Scientist: The surface our minibinder covers is a largely helical face of a bacterial FrmR-family DNA-binding transcriptional regulator, mixing nonpolar and charged side chains.

Target: MSDPATDNQPATPPDQEAHRHTSHPEVVKRLRRAEGHLRKIASMIEDGRPCVDVAQQLAAVEAAVHNAKQVFIRDHIDHCLDGHLTGGPQGRAVLAEFKDITRYL

Starting binder: SINLTEEERRRGIARFYRLYRIFVRLLGRAEGHRRKDREITRLHKEYDDRIMDAVERGDFRRVFRLMRELIRKARRVLRAPDTEEERRARR

Folding the sequences together gives this model.
Amino acid sequence: MSDPATDNQPATPPDQEAHRHTSHPEVVKRLRRAEGHLRKIASMIEDGRPCVDVAQQLAAVEAAVHNAKQVFIRDHIDHCLDGHLTGGPQGRAVLAEFKDITRYL
Amino acid sequence: SINLTEEERRRGIARFYRLYRIFVRLLGRAEGHRRKDREITRLHKEYDDRIMDAVERGDFRRVFRLMRELIRKARRVLRAPDTEEERRARR
Repeated sequence: MSDPATDNQPATPPDQEAHRHTSHPEVVKRLRRAEGHLRKIASMIEDGRPCVDVAQQLAAVEAAVHNAKQVFIRDHIDHCLDGHLTGGPQGRAVLAEFKDITRYL
Repeated sequence: SINLTEEERRRGIARFYRLYRIFVRLLGRAEGHRRKDREITRLHKEYDDRIMDAVERGDFRRVFRLMRELIRKARRVLRAPDTEEERRARR
């Protein structure tokens, strides 16, 4: 029998839920597609496919990963801004996280 | 550091966040347009350190000026017509 605290734990605190994003399943899906695409590109190189064909596929997967990153970061920024925390220790923590994540846009 | 009351700082950060949300939405509008996305991303990189340094110092007049410049430039990128290459790629 599972520990009641483990099974019936209260919902994630609001600050932690601010880090949960509706876009995360979509970002994971995009990344998994890119993973499969990368595996195919590696096979194309091993099979001696023309370099231009490989380069086109590399450019495509690079763009897909970039787009997934942008969705992930923009969604996180948007949720940070919805937190309404501008002062005190929690407000300083939000600003620090905001500064850290925006570097990767 | 600029000498600000706690309330003045809170208002400055709140306004900064509202401006930043506008910029993020502009960047999102470029999704799928490789050149415009890269240009707006490059604009962000040109401004990021200066904006964040000003936020840390509490220099919100400078924060707002830099943010409005960034937003204005991002809008210009979004309004620019497609290049000939981009139009041909759609055919």

Colleague: Two binder helices lie across that face. The structures and binding outcomes here are all predictions, with no affinity measurements behind them.

Scientist: Does the binder's E6K, R21K, D37E mutant bind more tightly than the starting design?

Colleague: No, less tightly, as predicted. In helix 1, K21 keeps arginine's salt bridge to target D78 but loses the one to D82, and position 6 gives up a marginal contact. In helix 2, E37 still hydrogen-bonds to target H66.

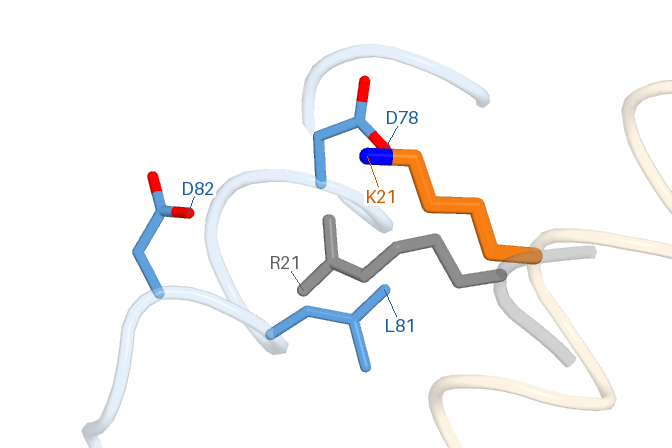
R21K beside target D78, L81 and D82, with the old side chain gray, the new one orange and target residues blue. These views use one predicted model apiece and draw its polar contacts as dashes; a bond that most other predictions lack is treated as absent in the text.

Scientist: Is binding diminished with Y20S and D37E?

Colleague: Yes, predicted binding is diminished. Y20, in helix 1, spans target I77, F98 and T102, while little serine reaches only F98. E37 keeps its bond to target H66, so lost packing is the likelier cause.

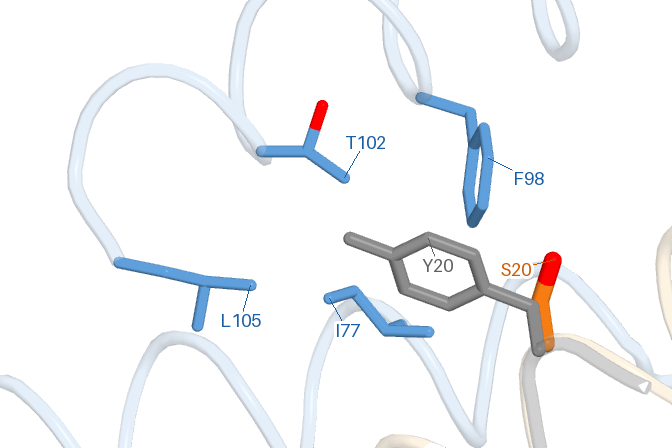
Y20S with target I77, F98, T102 and L105.

Scientist: Can R21Y with H44T out-bind the starting design?

Colleague: No, it is predicted to fall far short, with no reliable placement. Tyrosine lacks the charge that pairs R21 with target D78 and D82. Threonine may be too short to replace H44, in helix 2, against target T102 and L105.

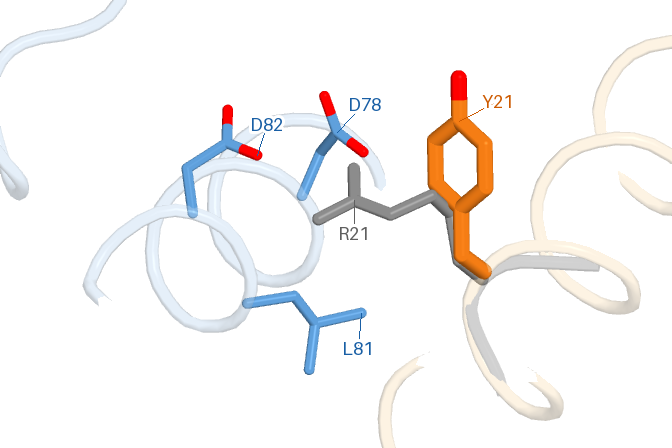
R21Y laid onto the earlier pose, with target D78, L81 and D82.

Scientist: Does I13Y, V24D, G28E bind more tightly?

Colleague: No, far less tightly in the model, and its position is uncertain. Along helix 1, I13 rests on target T86, V24 meets R74 and I77, and G28 grazes R74. Aspartate may be unwelcome beside nonpolar I77, but all three add bulk or charge.

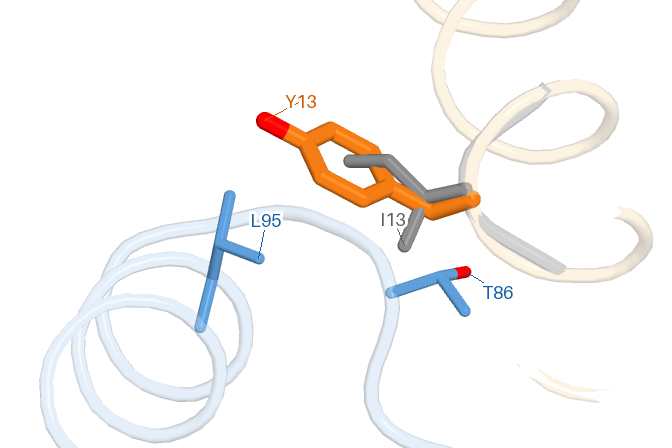
I13Y laid onto the earlier pose, with target T86 and L95.

Scientist: Is binding diminished with R10L, R21K and D48Y?

Colleague: No, it is predicted to be enhanced, making this the running best. L10, in helix 1, moves from target T86 to L85 and G87 in the same loop. D48, in helix 2, hardly reaches the target, whereas tyrosine lies against T102 and R103 and hydrogen-bonds to the K99 backbone. K21 keeps only the bridge to target D82, so the new packing probably supplies the gain.

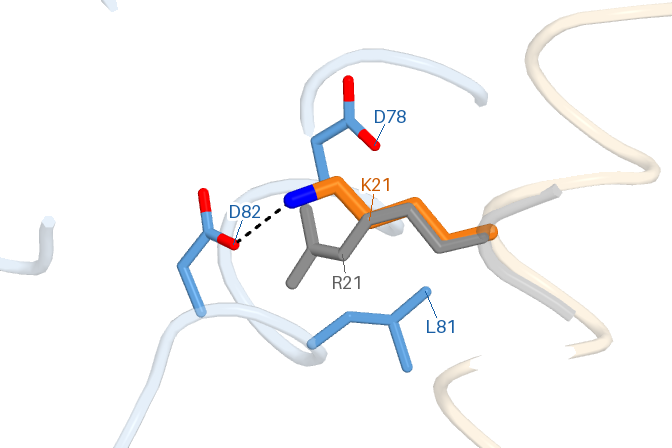
R21K with target D78, L81 and D82.

Scientist: Can I13L, Y17L, Y48D out-bind the running best?

Colleague: No, it is predicted to fall short. L13 sits closer against target L85 and L95, but its helix 1 neighbor at 17 loses both. Restoring D48 also gives up tyrosine's packing and backbone bond.

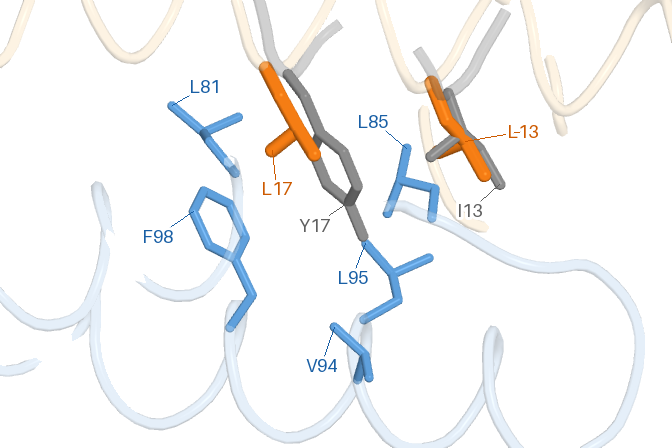
Y17L and I13L with target L81, L85, V94, L95 and F98.

Scientist: Does L10Y, G28E, E31W bind more tightly?

Colleague: No, less tightly by prediction. Y10 hydrogen-bonds to the target's L85 backbone and E28 pairs with R74. But W31, in the binder's loop, forfeits glutamate's salt bridge to target R30 and only brushes N67 and Q70, which may outweigh those gains.

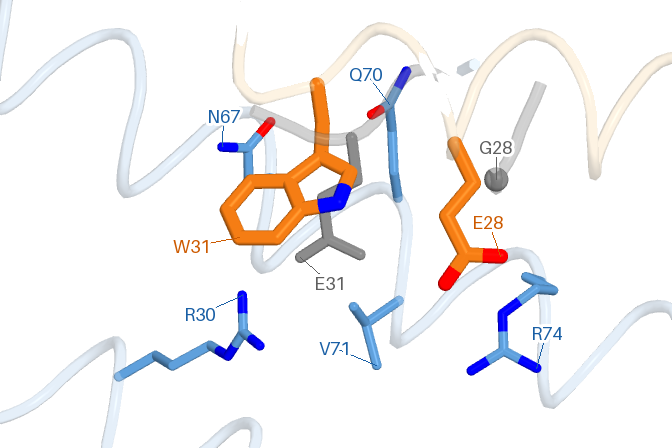
E31W and G28E with target R30, N67, Q70, V71 and R74.

Scientist: Is binding diminished with E6N and F16R?

Colleague: Yes, greatly in the prediction, and no dependable pose emerges. E6 only skims the target's loop, while F16, in helix 1, rests on target F98. Putting a charge against that ring is the likelier problem.

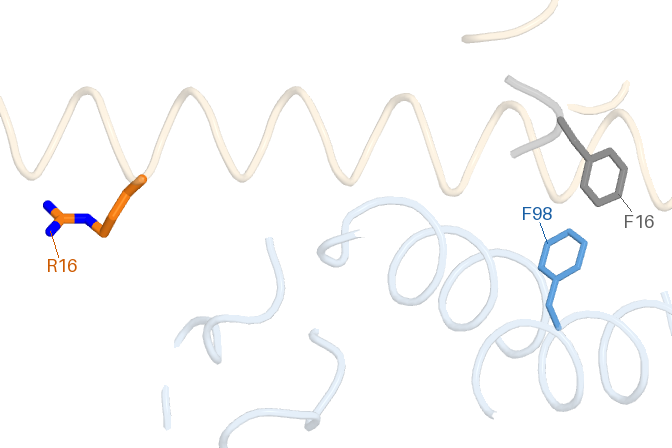
F16R laid onto the earlier pose, with target F98.

Scientist: Can V24A with M52F out-bind the running best?

Colleague: Yes, it is predicted to, and it becomes the running best. A24 still touches target R74. F52, in helix 2, meets target F98 and K99 as methionine does, and binder Y48 now leans on K99. A rigid ring may fit better, though the contacts scarcely explain the gain.

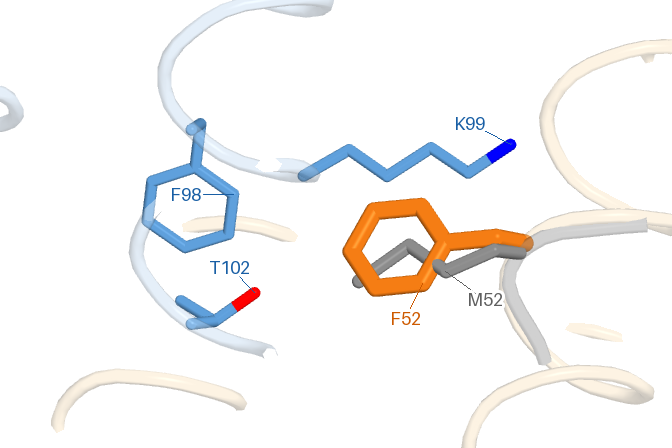
M52F with target F98, K99 and T102.

Scientist: Does A14I with D37N bind more tightly?

Colleague: Yes, more tightly as modelled, so both carry forward. N37 keeps the hydrogen bond to target H66 and adds Q70; its amide can both donate and accept. I14, in helix 1, only grazes the target, but nearby I13, Y17 and R18 gain contacts with target L95, C80 and L81, respectively. Either substitution could be responsible.

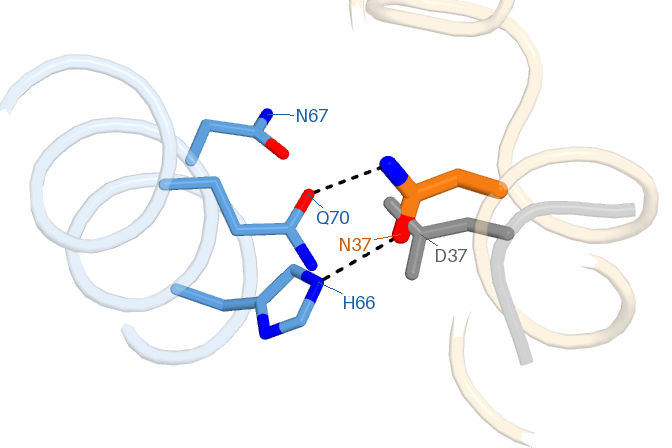
D37N with target H66, N67 and Q70.

Scientist: Is binding diminished with F16W and F52H?

Colleague: Yes, computed binding is diminished. W16 keeps target F98 and adds K99, but H52 trades packing on both for a hydrogen bond to T102. That spot probably prefers a nonpolar side chain.

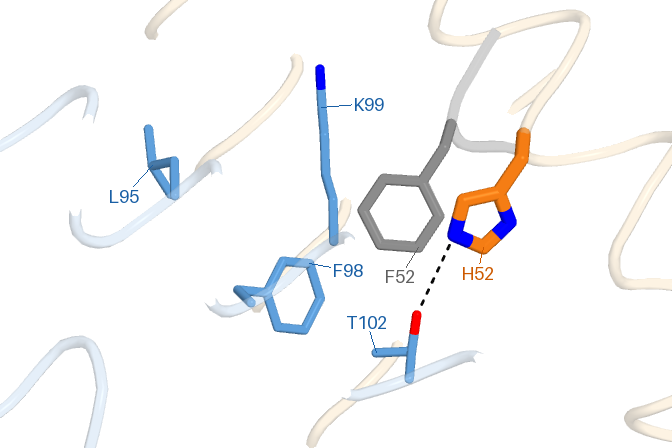
F52H with target L95, F98, K99 and T102.

Scientist: Can R9Y with K21R out-bind the running best?

Colleague: No, they tie in the prediction, so neither substitution is kept. Y9, in helix 1, removes a positive charge near target R92. R21 still touches target D78 but loses lysine's bond to its backbone and packing on I77, C80 and L81. The effects may cancel.

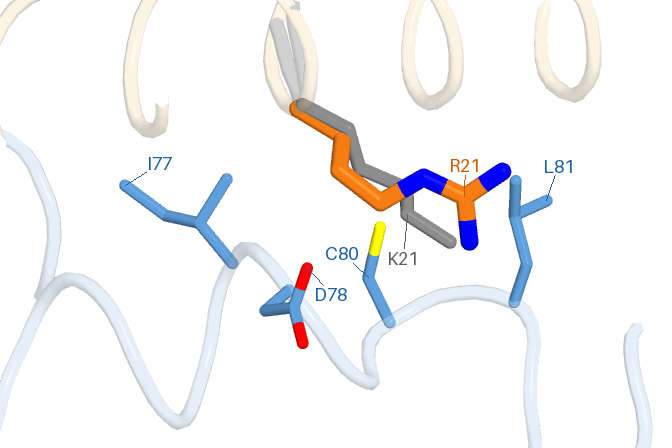
K21R with target I77, D78, C80 and L81.

Scientist: Does L10R, Y17L, A24V bind more tightly?

Colleague: No, far less tightly in the model, and the binder shifts. R10 loses leucine's hold on the target's loop, and L17 no longer reaches target C80 or L95. V24 keeps alanine's partners, so the other two look more costly.

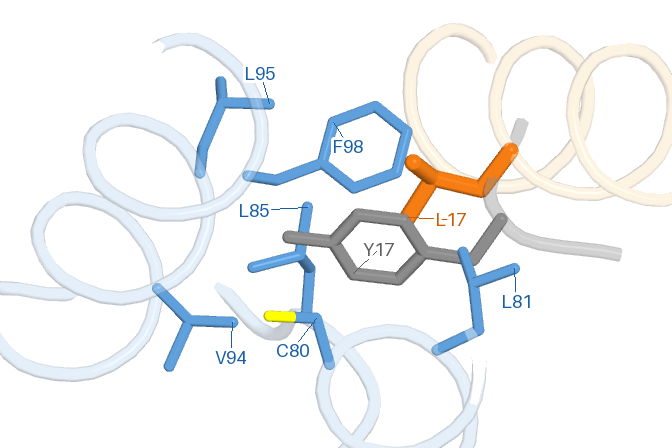
Y17L with target C80, L81, L85, V94, L95 and F98.

Scientist: Is binding diminished with F16L, Y17K and F23N?

Colleague: Yes, predicted binding drops, and the pose moves. Positions 16 and 17 both leave target F98, with K17 turning to D78 and D82. N23, also in helix 1, loses a faint touch on target L105. New salt bridges apparently cannot replace the aromatic packing.

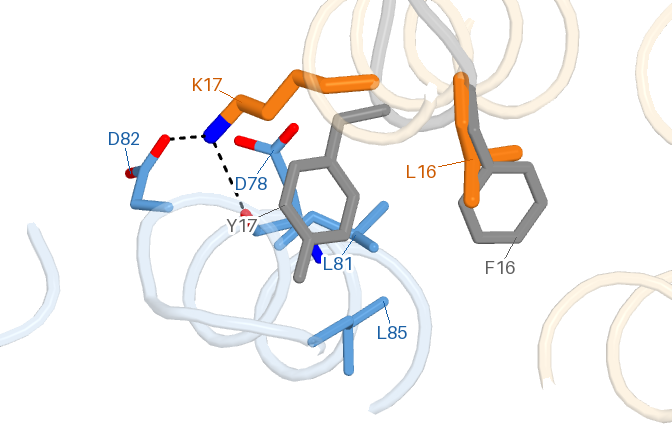
Y17K and F16L, with the old binder laid onto the new pose, beside target D78, L81, D82 and L85.

Scientist: Can I13V with A24I out-bind the running best?

Colleague: No, it is predicted to fall short. Shorter V13 hardly reaches target L95. I24 meets target R74 and I77 just as alanine does, and its bulk may nudge helix 1, whose contacts with the target's loop loosen in places.

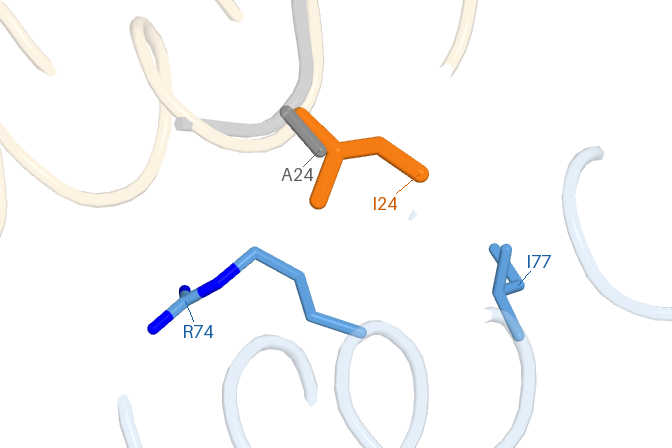
A24I with target R74 and I77.

Scientist: Does R9L, Y17E, Y48F bind more tightly?

Colleague: No, far less tightly by prediction, with no trustworthy pose. L9 removes the like charge near target R92, but E17 puts an acid where tyrosine covers a nonpolar patch. F48 also lacks the hydroxyl that presumably bonds to the target's K99 backbone.

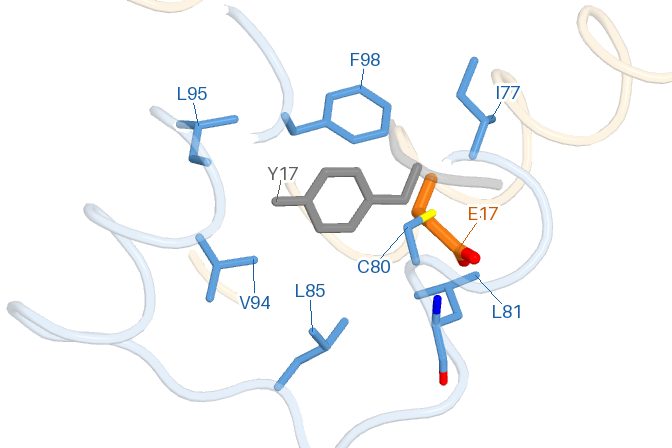
Y17E laid onto the earlier pose, with target I77, C80, L81, L85, V94, L95 and F98.

Scientist: Which design comes out best overall?

Colleague: The one carrying R10L, A14I, R21K, V24A, D37N, D48Y and M52F. It is predicted to bind far better than the start, with a confidently modelled interface.

Final binder: SINLTEEERLRGIIRFYRLYKIFARLLGRAEGHRRKNREITRLHKEYYDRIFDAVERGDFRRVFRLMRELIRKARRVLRAPDTEEERRARR

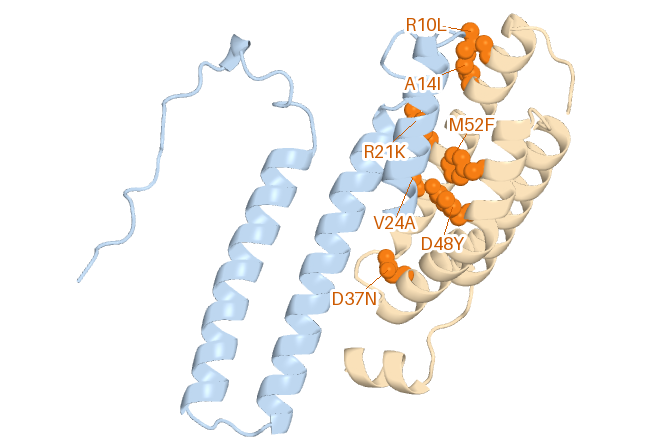
The whole final complex, target pale blue and binder pale orange, with side chains that differ from the start as orange spheres.

Scientist: What does this target want from a binder?

Colleague: The predictions favor aromatic cover around target F98, from binder F16, Y17, Y20 and F52, with Y17 also reaching L81, L85 and L95. They favor leucine at binder position 10 against the target's loop, isoleucine at 13 against L95, a small residue at 24, and tyrosine at 48 along K99, T102 and R103. Around that core, they favor lysine or arginine at binder 21 near target D78, glutamate at 31 facing R30 and R74, and asparagine at 37 for H66 and Q70.

They disfavor charging or shrinking the aromatic core, or trading its packing for polar bonds. Since every mutant combines substitutions, these preferences remain inferences.